An isoleucine on one of the target's helices sits at the centre of this site, with acidic side chains nearby and a strand running alongside. The target is a YCII-related domain-containing protein from Bacillales, possibly a single domain of it, and the binder is a nanobody. Every structure and outcome here comes from computation, with no affinity measured.

Target sequence: MHFMLKSTPPRTTFHQDMTSEERDIMLKHIAYWTDKQNQGIALVFGPVLNLSAPHGLSIIEVEDEAQVPKLIDEDPAVIAGIMPTKFYPMKAMLPKQHT

Starting nanobody: QVQLQESGGGLVQAGGSLRLSCAVSGSGITVAPMGWYRQAPGKQREFVASISTGGTTIYRDSVKGRFTISRDNAKNTVYLQMNSLKPEDTAVYYCNAFVYWPSDRYGQYAYWGQGTQVTVSS

Modelled complex:
Amino acid sequence: MHFMLKSTPPRTTFHQDMTSEERDIMLKHIAYWTDKQNQGIALVFGPVLNLSAPHGLSIIEVEDEAQVPKLIDEDPAVIAGIMPTKFYPMKAMLPKQHT
Amino acid sequence: QVQLQESGGGLVQAGGSLRLSCAVSGSGITVAPMGWYRQAPGKQREFVASISTGGTTIYRDSVKGRFTISRDNAKNTVYLQMNSLKPEDTAVYYCNAFVYWPSDRYGQYAYWGQGTQVTVSS
């Protein structure tokens, strides 16, 4: 099953004006999703560089939907209250060589 | 319909302790992470500590070893034990939480308390 995760930063200027604490948390956030990518759970993740509406994106593959809130709830950016996250079921059209 | 109520703030001398608590109320909600931010006059709001439903904690470096966050999932309540308080800890402390509504399992909604004043005198 595939889901798109959309994470909202605390302000539109977040990429320009992170505090040192916010930057440290975002490093943990990147490490968390990098680990999920290495496990084959996250197919792609990163910031969507829309200056008027910036957000984080993750495309994930899981065996059942109940896994999705668990993944979200242990993201350091979610734990710290920085990036509330929504998820949407999707149909992923992947090239065979992508995996 | 979701309310966050902080308590336990006050005036304390440097080296003293305070325990903050924040209860989240709302019909049928699921509370995910809970935490604390603080804001001193003329400064940006800053992260203090947070805890996941599963008990994973994150602390601001300057409070590690002095502050301890915990939660009671049955009461949807988060606690912040603040020891060895310093004047630079003086701020309004805000509780925050992310919540899932029963009608919208797909999205987290962020909520904040009104804040509780902590004043540490030198």

Residues are numbered sequentially along each chain, without an antibody numbering scheme. The central isoleucine is target Ile79, and the binder surrounds it with Pro33 from CDR1 and Ser50, Ser52, Thr56 and Ile58 from CDR2. In CDR3, Tyr100 hydrogen-bonds to target Asp73, Arg105 pairs with target Glu65, and Tyr106 and Gln108 make backbone hydrogen bonds to the target's strand. This design starts as the current lead.

Round 1. If we introduce Y109D, what we see is far looser predicted binding. Tyr109, in the binder's CDR3, only grazes target Lys86, and an aspartate might seem a good partner for that lysine. Yet the variant cannot be placed reliably on the target. So faint a contact does not explain the loss; perhaps the ring supports the loop itself. We keep the tyrosine.

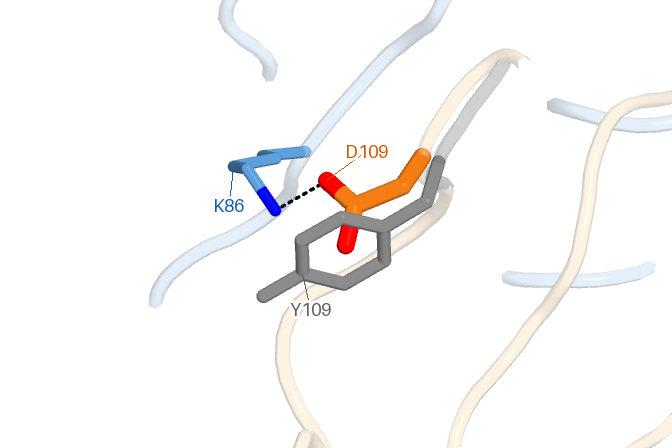
Y109D is shown near target Lys86, with the old side chain gray, the new one orange and the target blue. These views use one predicted model apiece and draw its polar contacts as dashes; some don't hold up in repeat predictions, and the text doesn't count them.

Round 2. If P33N is made, the nanobody is predicted to bind worse. Binder Pro33 rests against target Val78 and Ile79. Asparagine keeps the Ile79 contact and hydrogen-bonds to the backbone of target Asp73, but leaves Val78. Binder Phe98 also loses target Val78 and Met83. In this setting the polar gain apparently fails to repay the lost hydrophobic contact, and the current lead stands.

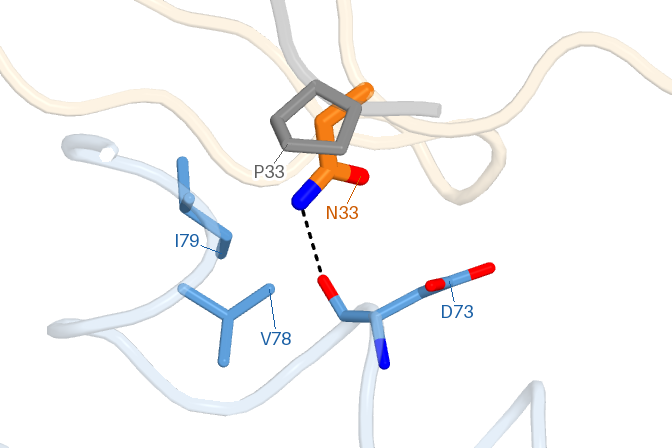
P33N is shown with target Asp73, Val78 and Ile79.

Round 3. With P33Q, S50T and Y106L, predicted binding deteriorates sharply versus the current lead. These swaps touch all three CDRs: the proline against target Val78 and Ile79, the serine bonded to the Ile79 backbone, and the tyrosine lying on target Phe87 and Pro89. No dependable complex emerges, so we cannot apportion blame. None is kept.

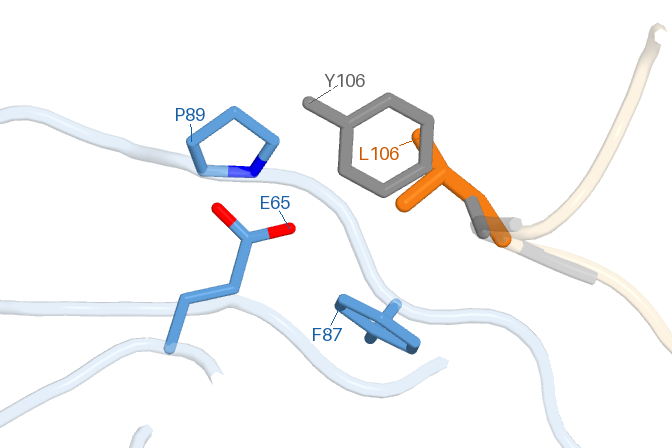
Y106L is shown with target Glu65, Phe87 and Pro89.

Round 4. Following Q108P, the nanobody is predicted to bind much more weakly. Binder Gln108 hydrogen-bonds to target Asp73, touches Pro84 and pairs backbone to backbone with Thr85. Proline has neither a side-chain amide nor a backbone NH, and it restricts the chain's shape. The variant has no convincing bound arrangement, suggesting that the otherwise unchanged binder cannot compensate. We set it aside.

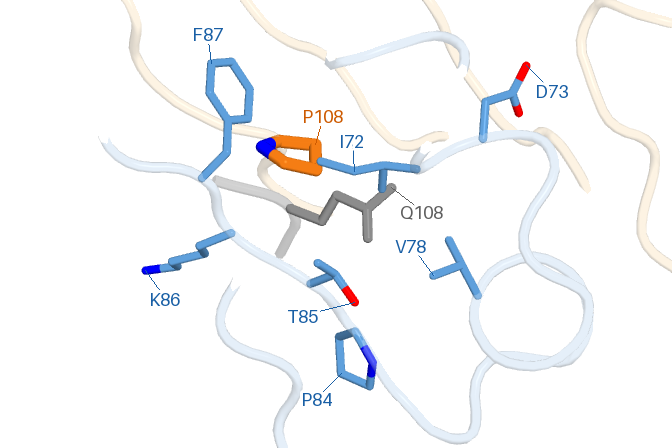
Q108P is shown with target residues including Asp73, Pro84, Thr85 and Lys86.

Round 5. Set S52N, R105I and Y106F against the current lead, and the predicted advantage goes to the lead by a wide margin. Binder Ser52 hydrogen-bonds to target Glu74, binder Arg105 forms the salt bridge to Glu65, and binder Tyr106 covers Phe87 and Pro89. Isoleucine cannot replace a charge pair, but with three swaps and no trustworthy structure, that is only one possible cause.

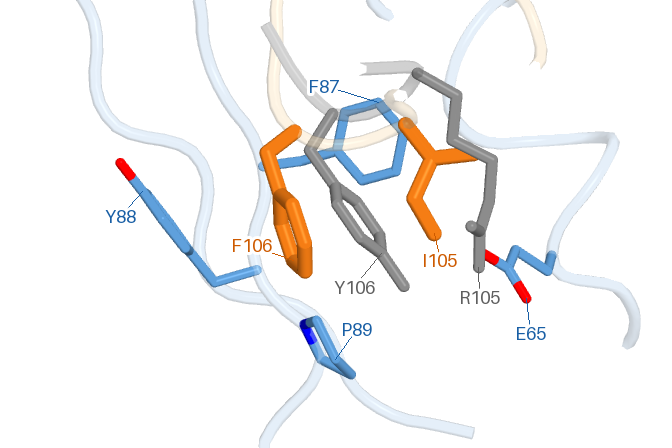
Y106F and R105I are shown with target Glu65, Phe87, Tyr88 and Pro89.

Round 6. After A32G, P33N and Q108P, predicted binding improves. Binder Gly32, like the alanine before it, only brushes target Asp73, while Asn33 lies against that aspartate and bonds to its backbone. Binder Pro108 trades the glutamine's contacts for a backbone hydrogen bond to target Lys86. Elsewhere, binder Ile58 gains target Ile25 and Ala80, although some framework contacts disappear, including the salt bridge from Arg60 to target Glu21.

Notice that P33N and Q108P were each unfavorable alone. Glycine may give CDR1 room to adjust, or the other two swaps may compensate for each other; no variant separates these possibilities. All three pass into the new current lead.

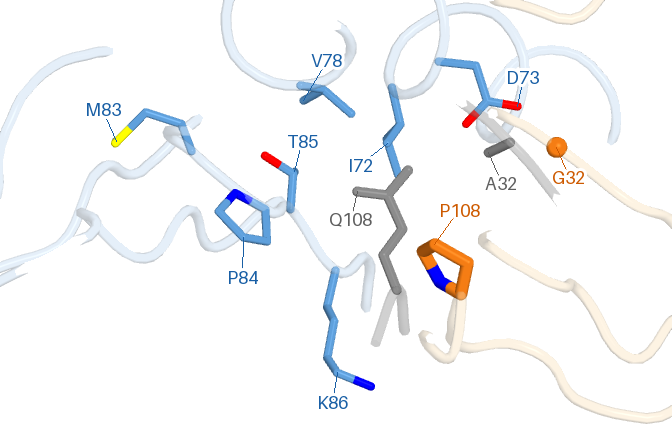
Q108P and A32G are shown with target residues including Asp73, Pro84, Thr85 and Lys86.

Round 7. If we introduce N33G, we see looser predicted binding. Glycine reaches target Asp73 through its own backbone, but the asparagine's packing there is gone. In CDR2, Ser52 and Thr53 gain contact with that aspartate, while Ser50 loses its packing against target Ile79 and Ile58 loses target Ile25 and Pro76. In this background, asparagine may help keep CDR2 seated on the hydrophobic patch. Asn33 stays.

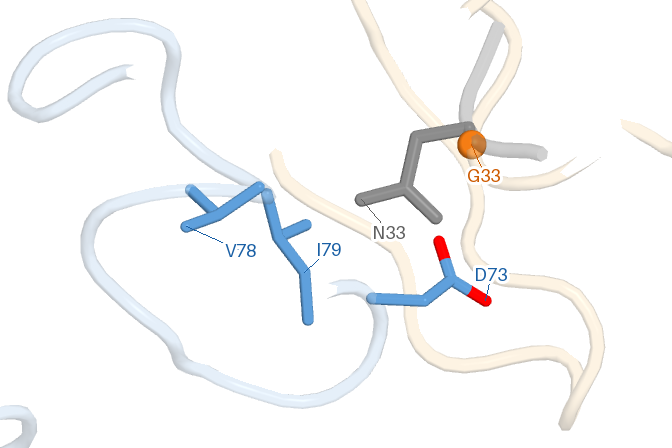
N33G is shown with target Asp73, Val78 and Ile79.

Round 8. If Y100F is made, the nanobody is expected to bind far worse. The swap removes only a hydroxyl. The ring still meets target Pro69 and Phe87, but no longer touches or hydrogen-bonds to Asp73. The backbone bond between binder Gly107 and target Phe87 also disappears. A hydroxyl is a good donor to a carboxylate, and this one plausibly anchors CDR3. We retain Tyr100.

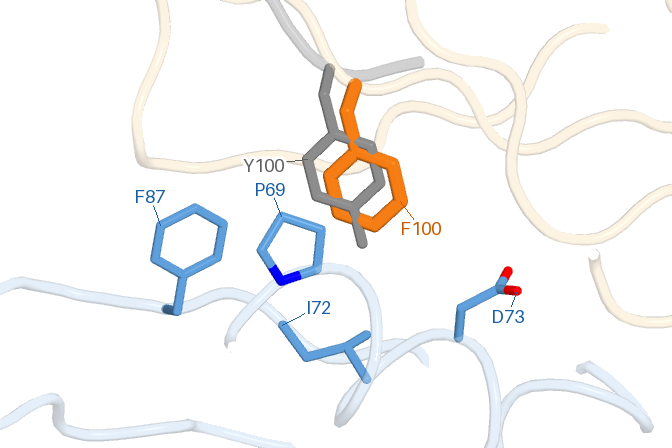
Y100F is shown with target Pro69, Ile72, Asp73 and Phe87.

Round 9. With S52G, Y100R and R105I, computed binding falls far below that of the current lead. Together they replace the binder's partners for target Glu74, Asp73 and Glu65. Arginine could in principle pair with an aspartate, but its shape and reach differ from tyrosine's. The complex is too uncertain to tell which change matters most, and all are discarded.

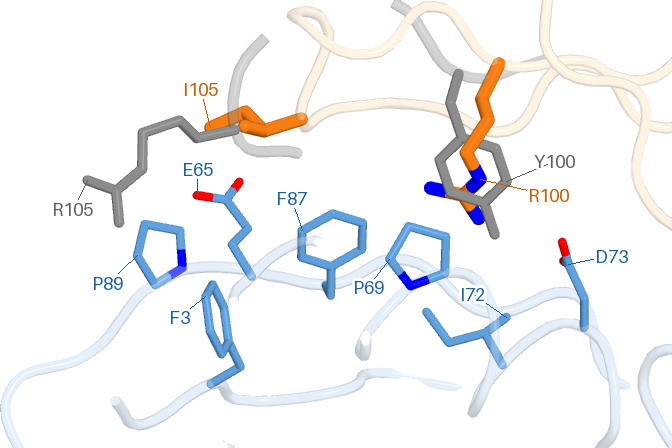
Y100R and R105I are shown with target residues including Glu65, Pro69, Asp73 and Phe87.

Round 10. Following G107L, modelled binding is much weaker. Binder Gly107, in CDR3, pairs its backbone with that of target Phe87. Leucine gives up this bond and leans on target Lys86. Binder Tyr106 gains side-chain contact with target Phe87 but loses Tyr88, and binder Tyr100 loses Phe87. The new packing seems a poor substitute for backbone pairing with the strand, so the current lead is unchanged.

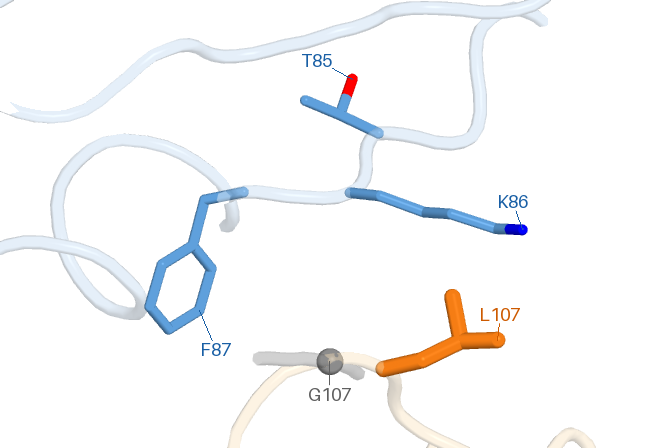
G107L is shown with target Thr85, Lys86 and Phe87.

Round 11. Compare G107K with the current lead, and the predicted advantage goes to the variant. Like leucine, lysine lies against target Lys86 and gives up the glycine's backbone bond. Both variants also bring binder Asp61 and Lys64 near like charges, target Asp24 and Lys28. This time, however, binder Tyr106 takes over the backbone pairing with target Phe87.

That preserved pairing may be what separates the two outcomes. The contacts do not reveal why lysine permits it, particularly beside another positive charge. G107K joins the current lead.

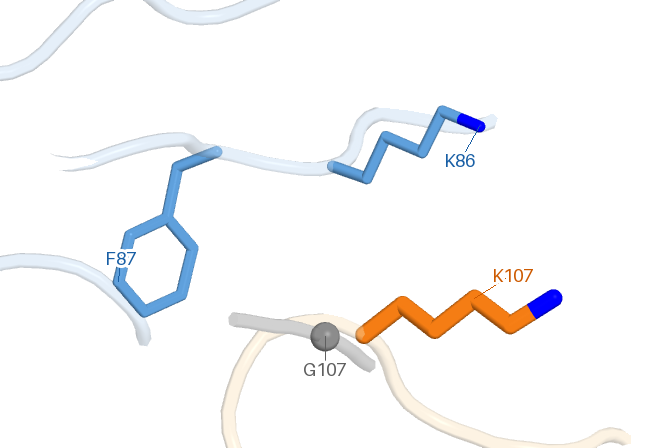
G107K is shown with target Lys86 and Phe87.

Round 12. After Y106M, predicted binding deteriorates greatly. Methionine still touches target Phe87 and Pro89, but the backbone bond to Phe87 is lost, as is the contact between binder Ile58 and target Ile25. A flexible side chain may hold the backbone against the strand less well than tyrosine's flat ring does. We keep Tyr106.

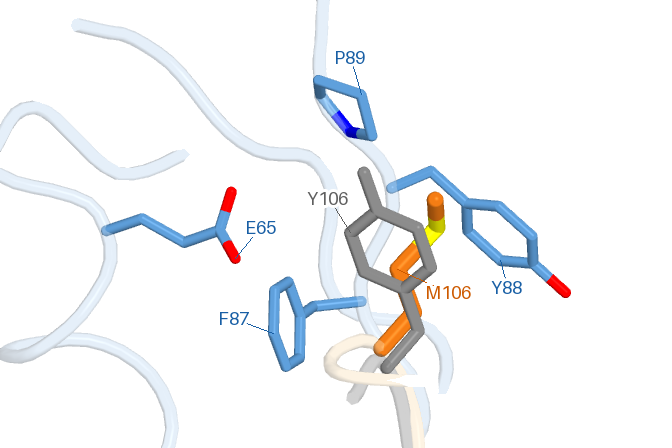
Y106M is shown with target Glu65, Phe87, Tyr88 and Pro89.

Round 13. If we introduce I51M, T56D and Y100G, we see far looser computed binding. In CDR2, Ile51 hardly reaches target Ile79, whereas Thr56 rests on it and hydrogen-bonds to target Glu74. Aspartate would face that glutamate with a like charge, and glycine removes the binder's Tyr100 side chain from target Pro69 and Asp73. Either could be costly, but there is no reliable complex to inspect. The current lead stands.

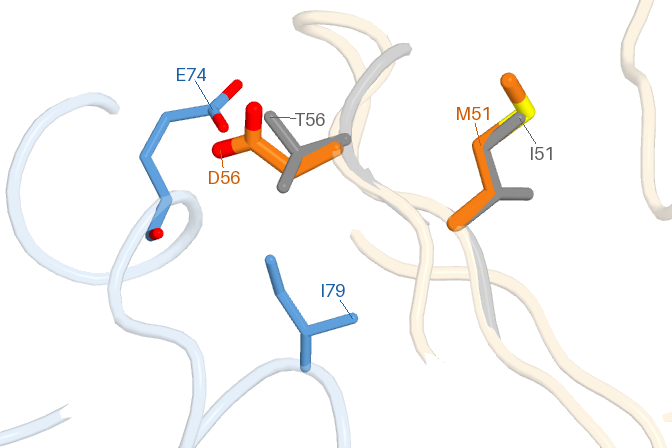
T56D and I51M are shown with target Glu74 and Ile79, with the variant laid onto the earlier design's pose.

Round 14. If I51A, I58K and Y106F are made, the nanobody is predicted to bind much worse. Binder Ile58 sits among target Ile25, Pro76, Ile79 and Ala80, a nonpolar setting likely to disfavor lysine's charge. The other swaps shrink a residue with little target contact and remove the hydroxyl from binder Tyr106. The variant's placement is uncertain and the effects cannot be separated. None is carried forward.

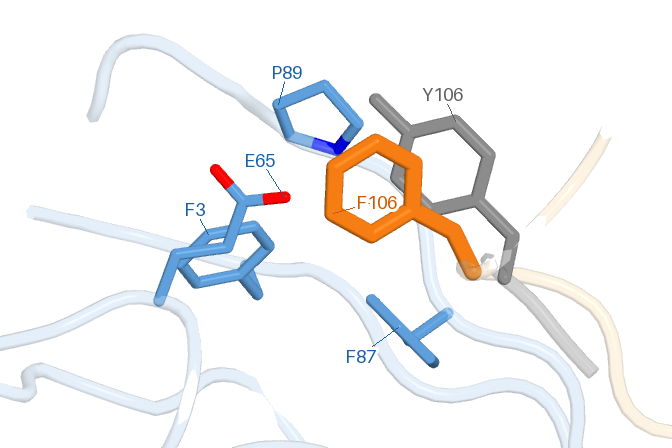
Y106F is shown with target Phe3, Glu65, Phe87 and Pro89.

Round 15. With Y106W, predicted binding deteriorates versus the current lead. Tryptophan keeps the backbone bond to target Phe87, still covers Phe87 and Pro89, and also reaches Glu65. The loss is smaller than with methionine, consistent with a role for that bond. The contacts do not explain why it trails tyrosine, though the larger ring may fit less comfortably. Tyr106 stays.

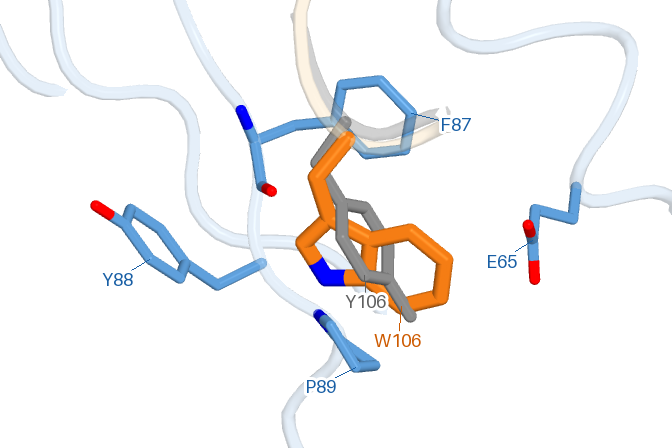
Y106W is shown with target Glu65, Phe87, Tyr88 and Pro89.

Round 16. Following Y100A, the nanobody is expected to bind far more weakly. Alanine lacks both the ring that meets target Pro69 and the hydroxyl that bonds to target Asp73, and no credible bound structure results. Taken with Y100F, this suggests that the position needs the whole tyrosine. The swap is dropped.

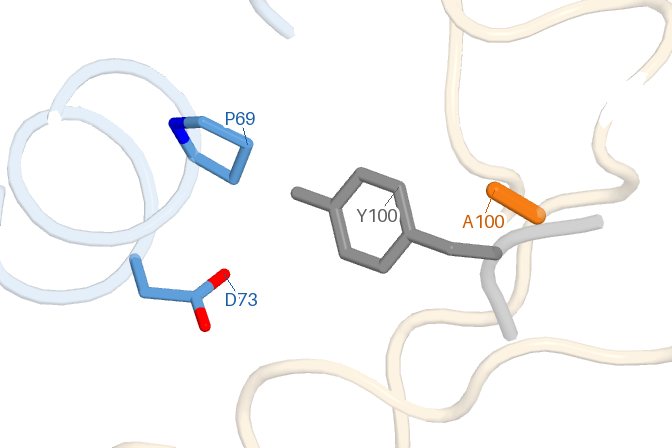
Y100A is shown with target Pro69 and Asp73.

The best design overall is the one from round 11, carrying A32G, P33N, G107K and Q108P. It is predicted to bind far better than the starting nanobody, and its interface is modelled with confidence.

Final sequence: QVQLQESGGGLVQAGGSLRLSCAVSGSGITVGNMGWYRQAPGKQREFVASISTGGTTIYRDSVKGRFTISRDNAKNTVYLQMNSLKPEDTAVYYCNAFVYWPSDRYKPYAYWGQGTQVTVSS

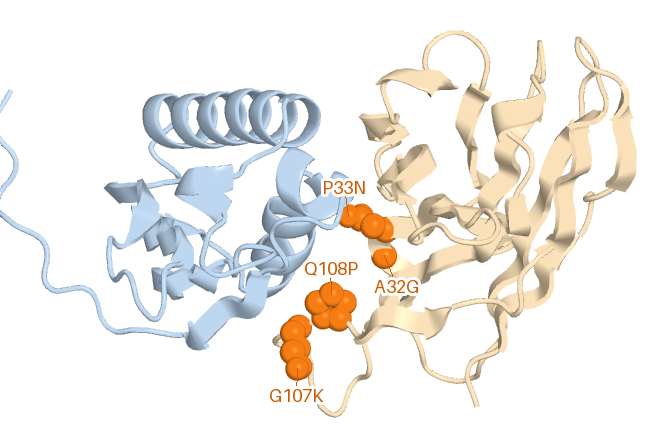
The whole final complex is shown with the target pale blue, the binder pale orange and the side chains that differ from the start as orange spheres.

What, then, does this target want? The clearest predicted preferences lie in CDR3. Binder position 100 favors tyrosine, with its ring on target Pro69 and its hydroxyl on Asp73. Position 106 also favors tyrosine, lying over target Phe87 and Pro89 and pairing with the strand's backbone. Beside it, lysine at 107 is preferred to glycine or leucine. Binder Gly32, Asn33 and Pro108 are favored as a set, and the latter two should not be introduced singly.

Around target Ile79, the favored model keeps a hydrophobic side chain at binder position 58 and small hydroxyl-bearing ones at 50, 52 and 56, which touch the isoleucine while bonding to its backbone or to target Glu74. Binder Arg105 supplies a positive charge for target Glu65. These positions change only in combinations, so their individual importance is less certain.

The predictions favor keeping nonpolar contact around the central isoleucine, giving the nearby acids hydrogen-bond donors or positive partners, and avoiding swaps that strip the hydroxyl from binder Tyr100, replace binder Tyr106, or leave target Phe87 without a backbone partner.